A binder for the Peptidase M15A C-terminal domain-containing protein faces a chemically mixed site, built largely from loops, where aromatic rings lie among charged and small polar side chains. It has to cover the rings without stranding the polar groups away from water or a partner. Nothing here is measured: the structures and all effects on binding are computed predictions.

Target sequence: MYKCKHFKIQELVTPQMHAAWGERCWSLFDDRLLRTLDALRERFGPCTINDWSWGGSFKYSGFRDENFYGSTQKYLDSRSQHKYGRAADCKFRNHTADQVRKYILENPEEFPYVKFIECSPLANGTSMSWVHIDVRNSEDVQCWSPKEGFIDADEVIRRKL

Starting minibinder, 63 residues: VDDRFEDALNEARQEVEDFKKYKLSEDQKKEVLKELTDYENYLGNSEYRKEVVELKKELEKEL

This is the structural model for those sequences.
């Protein structure tokens, strides 16, 4: 069972899940996500996913349990990769989100498991200030914007999305 | 498609629930409002934006 070198489990799960399962929560995740998070941390330095364990407000930037969805039916219907332990939303202290997305797309050998990246523009045309990545079961990397839908990786790089 | 927008709304709801549940500092409160603005921008003209705008206004009264 892979455990991150650079993250404590509290950073990846909810307070409720941590209280119930402790270190067993590592088993909720695809190991490809966990290896990717360590690689991102090594490349880009300090990275915030959840911060509830030191007084912050983020608790659903990693794993999302049924409580996130508010009903069993919404939980069952969701295809969010956060639900399957395959996604994380990251904020980097020393780099902008577009810098991180560009580097990931330019360096697939360093980040071989990233298969989906959300990118700018947001639906109102502004920039996405966080990095969403996931390791979904896809052969090719997909980039998706709330405003434009799927965008070729070349365009994401060129436009700094 | 609607899954990602619904997730943004759910995250916004959870941010507001946390705001009410924990005694946040003024800097933490401003961070939460910034996150809600990000979700509002994410959702644009979608049907989900209205609720995020209302949640954001509710929290702005606390500042």
């Amino acid at each position: 069972m892979y455990k991150c070198k650079h993250f404590k489990i509290q950073e990846l799960v909810t307070p409720q899940m941590h209280a119930a399962w402790g270190e067993r929560c590592w088993s909720l995740f695809d190991d490809r996500l966990l290896r990717t998070l360590d690689a991102l941390r090594e490349r880009f330095g300090p990275c915030t996913i959840n911060d509830w364990s030191w007084g912050g407000s983020f608790k659903y930037s990693g794993f999302r349990d049924e409580n996130f969805y508010g009903s069993t039916q919404k939980y069952l219907d969701s295809r969010s990769q956060h639900k399957y332990g395959r996604a994380a939303d990251c904020k980097f202290r020393n780099h902008t989100a577009d810098q991180v997305r560009k580097y990931i797309l330019e360096n697939p050998e360093e980040f071989p498991y990233v298969k989906f990246i959300e990118c700018s523009p947001l639906a109102n045309g502004t920039s996405m200030s966080w990095v969403h990545i996931d390791v979904r079961n896809s052969e090719d990397v997909q980039c998706w914007s709330p405003k434009e839908g799927f965008i070729d990786a070349d365009e994401v790089i060129r436009r700094k999305l | 498609v609607d899954d990602r927008f619904e997730d943004a709304l759910n995250e916004a709801r959870q941010e507001v629930e946390d705001f009410k549940k924990y005694k946040l500092s003024e800097d933490q409160k401003k961070e939460v409002l910034k996150e809600l603005t990000d979700y509002e921008n994410y959702l644009g003209n979608s049907e989900y934006r209205k609720e995020v705008v209302e949640l954001k206004k509710e929290l702005e009264k606390e500042l």

Each variant is built on, and compared with, the current lead, which is the best design so far. Residues belong to the binder unless assigned to the target.

## Variant 1

In E11Q/Y42W, both contacting helices change. E11 forms a salt bridge with target R64, while Y42 hydrogen-bonds to target E118 and nestles against target M128, W130 and P146. The variant ranks worse. No reliable binding geometry emerges, so contacts cannot explain why.

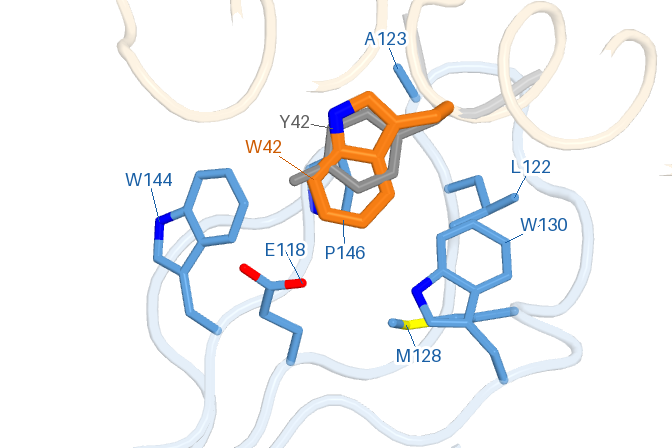
Y42W near target E118, M128 and W130, with the old side chain gray, the new one orange and target residues blue. These views use one predicted model apiece and draw its polar contacts as dashes; only those that persist from model to model count as bonds in the text.

## Variant 2

L24F/N41S alters a loop leucine with no stable contact and an asparagine bonded to target A123 and N124. The pair is predicted to be tolerated, but is not adopted. F24 reaches target S57, and S41 preserves the hydrogen bonds, probably because they depend largely on the backbone.

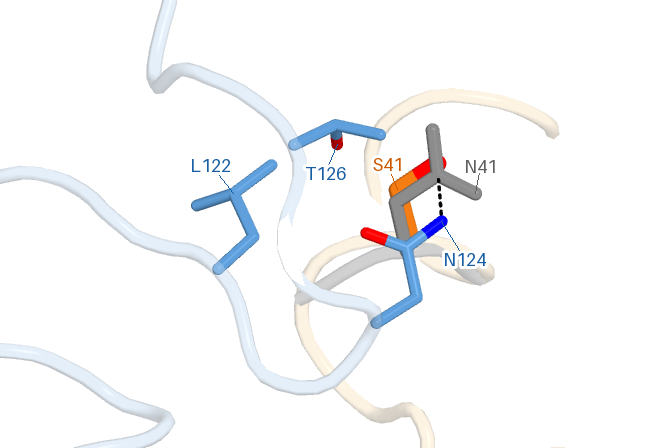
N41S beside target L122, N124 and T126.

## Variant 3

R4K/E6A replaces an arginine lying against target F116 and W144 and a glutamate paired with target K74. Computed binding is essentially unchanged, and the starting design stays. K4 keeps the aromatic contacts and pairs with target E118, perhaps offsetting the salt bridge that A6 gives up.

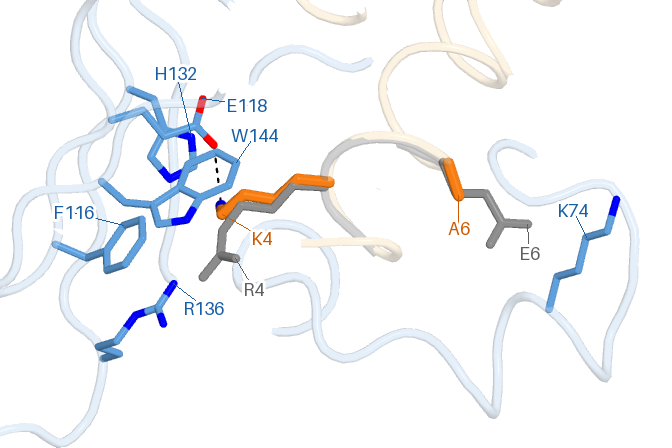
R4K/E6A with target K74, F116, E118 and W144.

## Variant 4

D7N/N41Y neutralizes an aspartate that engages target R64, F68 and S80, and enlarges the residue beside target N124. The modelled interaction gets much weaker. The binder cannot be placed with confidence, leaving lost charge and added bulk as possible causes.

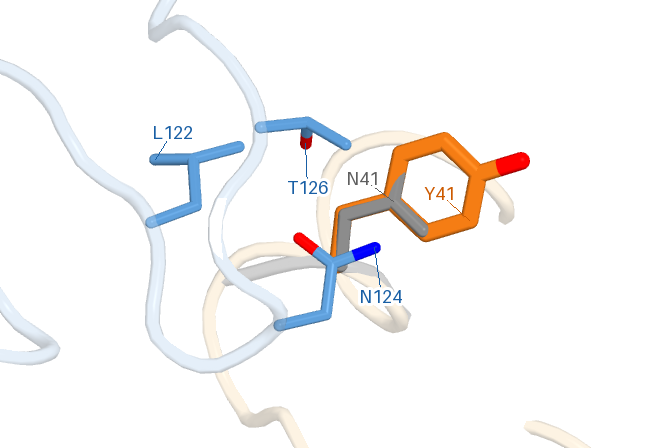
N41Y beside target L122, N124 and T126.

## Variant 5

E35N/D38E acts on helix 2, where E35 contacts target F58 and K91 and D38 rests on target W130. The modelled interface improves, making this the current lead. E38 takes over the salt bridge to target K91 and hydrogen-bonds to target S129, while N35 bonds to target S57. Both aromatic contacts survive. Glutamate's extra reach plausibly permits this arrangement, though neither edit is tested alone.

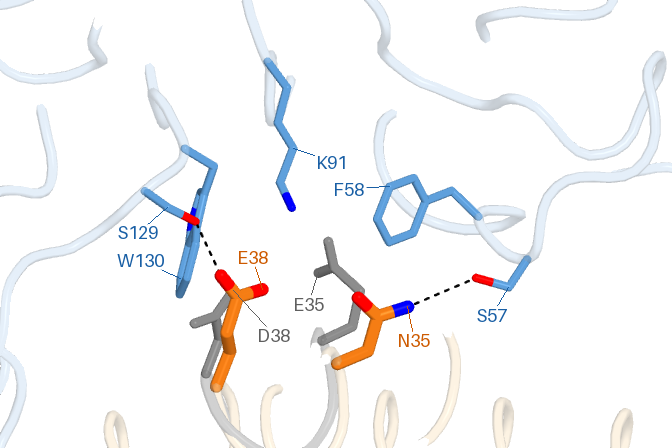
E35N/D38E among target S57, F58, K91, S129 and W130.

## Variant 6

E31R/Y39K changes a glutamate that bonds to target S57 near the like-charged target D51, and a tyrosine grazing target F58. Computed binding goes down. R31 pairs with target D51, but the serine bond disappears and K39 finds no lasting partner. The new salt bridge apparently does not repay these losses.

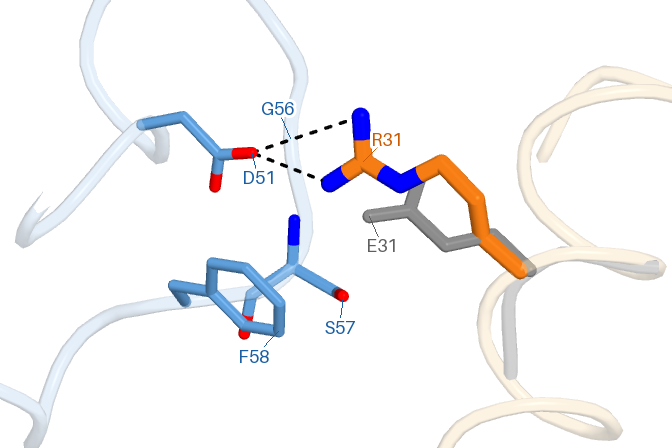
E31R near target D51, S57 and F58.

## Variant 7

E11K/Y42S reverses the charge facing target R64 and removes the ring lying against target M128, W130 and P146. The combination is predicted to be damaging. The binder shifts, with K11 meeting target W130 and S42 target L122. Charge repulsion, lost ring packing or both could be responsible.

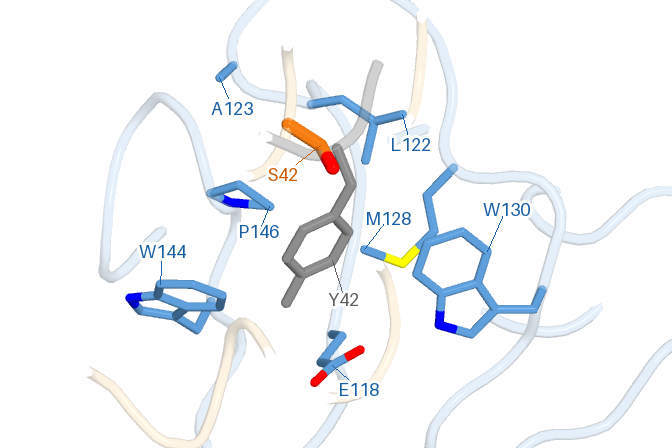
Y42S among target E118, L122, M128 and W130.

## Variant 8

R4F is a single edit. In the current lead, R4 touches target F116 and W144 and pairs with target E118, but sits near the positive target R136. The modelled interaction gets stronger, and the edit is carried forward. F4 fits against target F116, E118 and W144. A neutral ring probably suits these aromatic neighbours while relieving repulsion, outweighing the salt bridges lost here and at E6.

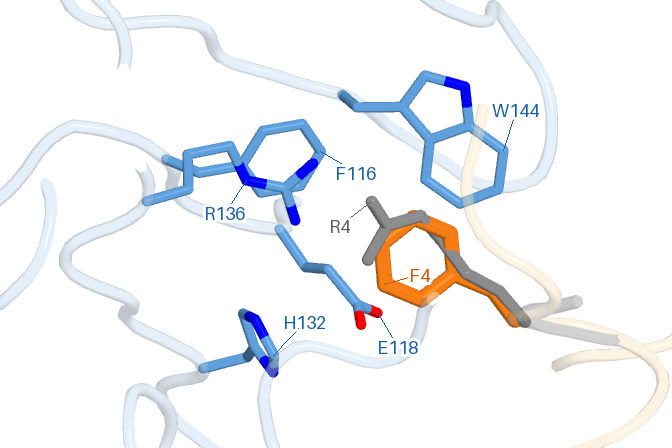
R4F among target F116, E118, R136 and W144.

## Variant 9

F4Y/E15F adds a hydroxyl to that ring and replaces a glutamate hydrogen-bonded to target S57. The modelled interface deteriorates. Y4 loses contact with target E118, F15 lies against target S57 and F58 without the hydrogen bond, and E38 parts from target K91. The added packing may not compensate for the missing polar contacts.

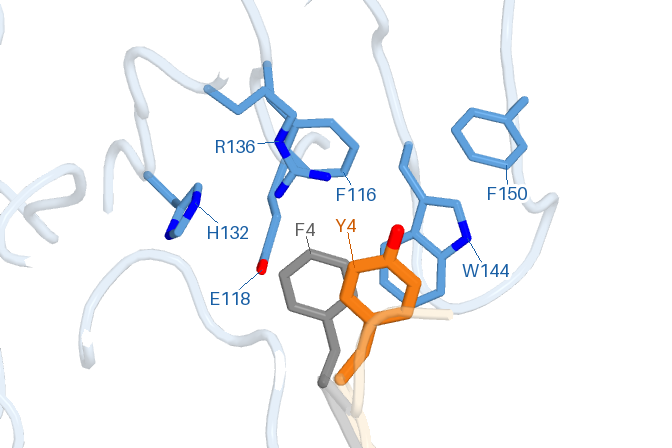
F4Y among target F116, E118 and W144.

## Variant 10

R13Y/Q14G edits helix 1, where R13 sits near target K74 and Q14 contacts target Y60 and the backbone of target N67. This variant ranks far worse. The binder docks differently, with Y13 on target F68 and G14 scarcely in contact. Glycine removes a side chain and may also loosen the helix.

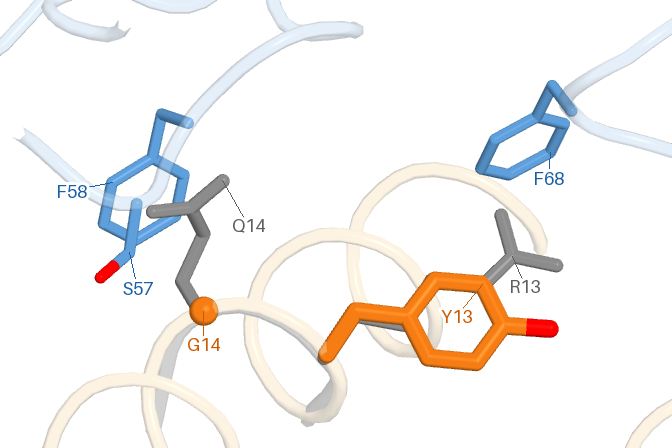
R13Y/Q14G near target S57, F58 and F68, with the old binder overlaid on the new pose.

## Variant 11

N41D puts a charge on the residue bonded to target A123 and N124. Computed binding holds about level, so the current lead stands. D41 reproduces the contacts of asparagine, suggesting that this charge matters little here.

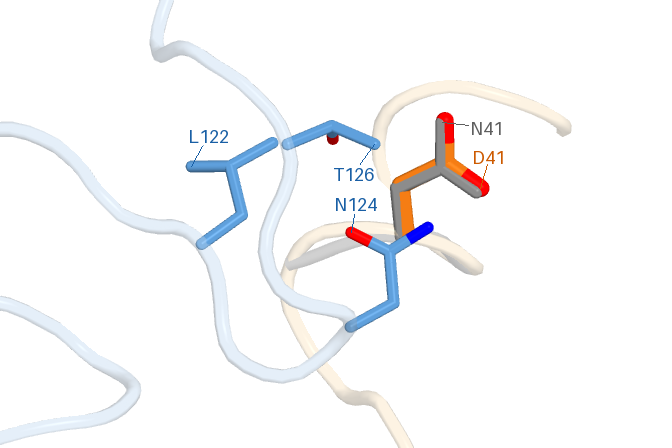
N41D beside target L122, N124 and T126.

## Variant 12

D3L/E31N removes carboxylates that hydrogen-bond to the backbone of target R79 and to target S57, respectively. Computed binding goes down sharply. L3 has no persistent contact, and N31 only brushes target S57. Leucine's side chain cannot hydrogen-bond and asparagine may be too short, so either could contribute.

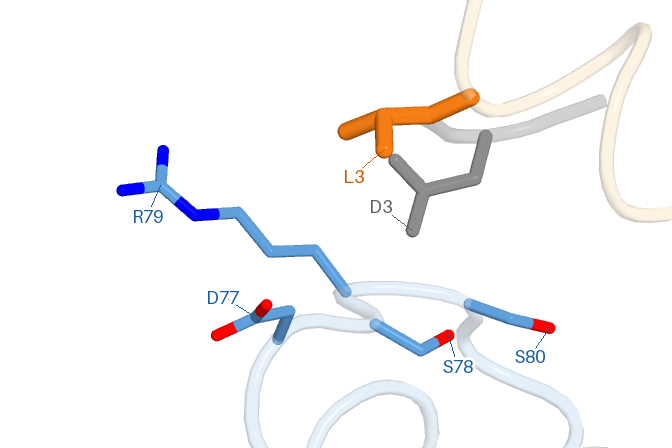
D3L beside target S78, R79 and S80.

## Variant 13

E15Q/Y42P changes the hydrogen-bond partners of target S57 and E118. The modelled interaction becomes far weaker. In a shifted complex, Q15 hardly reaches the target, P42 touches only target L122, and F4 leaves target F116 for the surface that Y42 vacates. Proline may distort the helix as well as removing the aromatic contact.

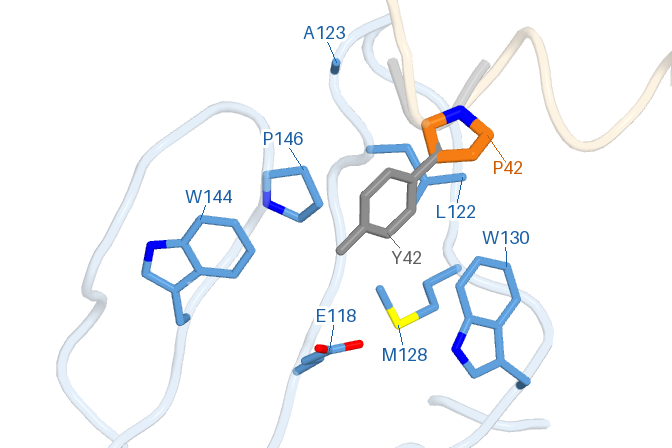
Y42P among target L122, M128, W130 and P146.

## Variant 14

F4Y/Y42Q alters the ring beside target F116 and W144 and the ring spanning target L122, M128, W130 and P146. The edits are predicted to be severely damaging. Y4 trades target F116 for target P146, and Q42 retains only target W130. A flexible amide seems a poor substitute for a broad ring, although Y4 may share the blame.

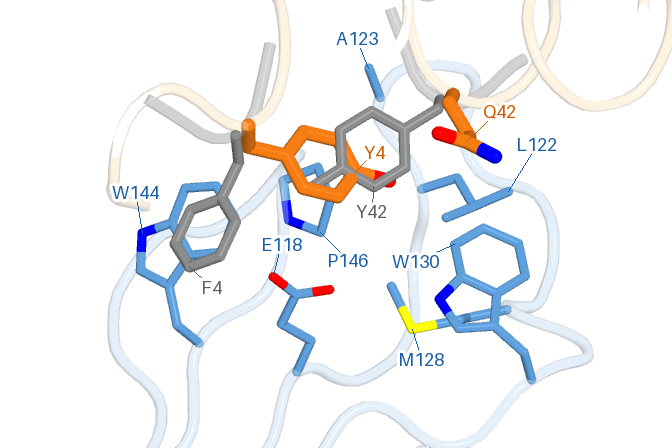
F4Y/Y42Q with target E118, W130, W144 and P146.

## Variant 15

D3T/F4W replaces the aspartate bonded to the backbone of target R79 and enlarges the ring against target F116 and W144. The result ranks much worse. Tryptophan may be too large, but the predicted complex is too uncertain to show this.

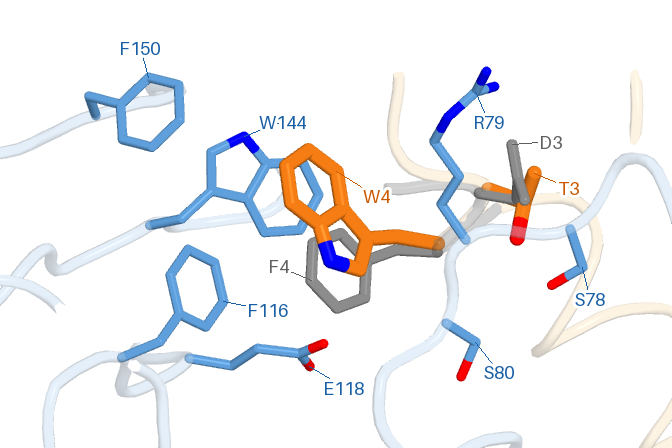
D3T/F4W with target R79, F116 and W144.

## Variant 16

V1D/N41Y changes a terminal valine that skims target R79 and the asparagine bonded to target N124. The modelled interface deteriorates greatly. D1 remains peripheral, while Y41 keeps the backbone pairing but loses the additional hydrogen bond to target N124. Y42 also loses target L122, hinting that a bulky neighbour disturbs its fit.

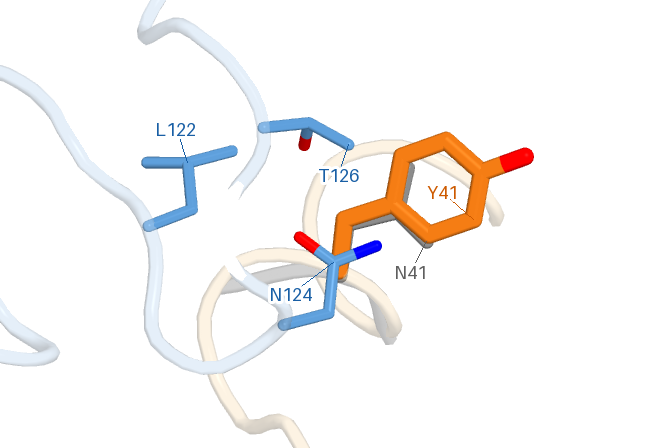
N41Y near target L122, N124 and T126.

## Variant 17

F4I/E38D swaps out the ring against target F116 and W144 and shortens the acid that reaches target K91 and S129. Computed binding goes down steeply. With no dependable placement of the binder, poorer packing and insufficient reach remain conjectures.

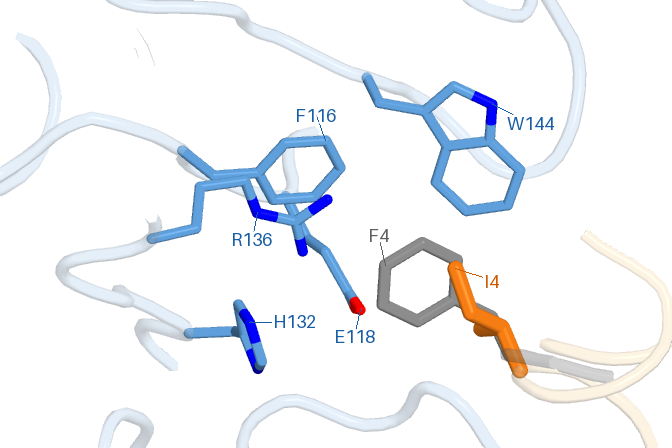
F4I among target F116, E118 and W144.

## Variant 18

F4P/N35A removes the same ring, along with the amide contacting target S57 and F58. The pair is predicted to be highly damaging. The binder adopts another orientation, in which P4 touches target E118 and W144 but misses target F116, and A35 is disengaged. The smaller side chains probably cannot hold the original arrangement.

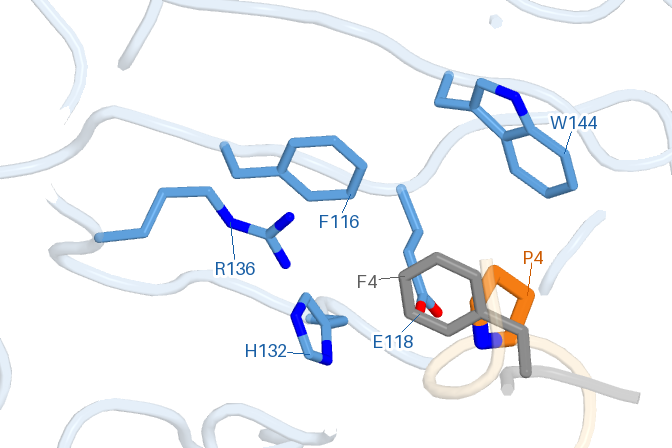
F4P among target F116, E118 and W144.

## Variant 19

E11M/D18H replaces acids that form salt bridges with target R64 and K59, respectively; E11 also touches target F68 and lies near the negative target D89. Computed binding goes up, and this becomes the current lead. M11 settles against target Y60 and F68, H18 meets target S57, and E17 takes over target K59. Elsewhere, E6 regains target K74 and Y39 reaches target W130. Methionine plausibly suits the rings while avoiding repulsion, but its effect cannot be separated from that of H18.

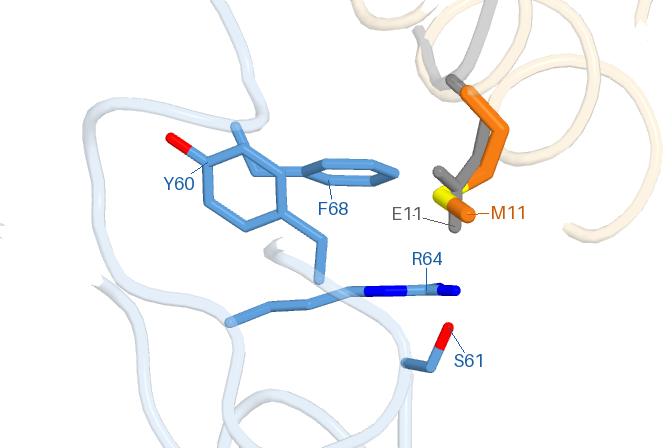
E11M among target Y60, R64 and F68.

## What the predictions favor

The overall best design carries R4F/E11M/D18H/E35N/D38E. It ranks far better than the start, and its interface is confidently predicted.

Final sequence: VDDFFEDALNMARQEVEHFKKYKLSEDQKKEVLKNLTEYENYLGNSEYRKEVVELKKELEKEL

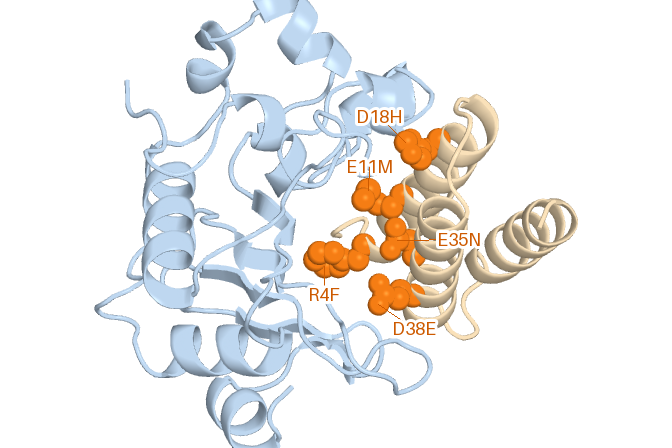
The final complex, with the target pale blue, the binder pale orange and side chains that differ from the start as orange spheres.

The predictions favor nonpolar cover for the target's rings. Phenylalanine at position 4, against target F116 and W144, is the only gain traced to a single edit. Y42 both covers target M128 and W130 and hydrogen-bonds to target E118, while M11 covers target Y60 and F68.

Around these sit polar side chains of suitable reach: D7 for target R64, E38 for target K91, D3, Q14 and E15 for hydrogen bonds to target loops, and H18 and N35 against target S57 and F58. Position 41 pairs through its backbone and accepts small polar residues: asparagine, aspartate or serine.

The predictions argue against replacing Y42 or D3, tyrosine at 41, glycine at 14, and tyrosine, tryptophan, isoleucine or proline at 4. Each of these warnings rests on paired edits, so the best supported are those that recur with different partners: keep F4 and Y42, and keep position 41 small.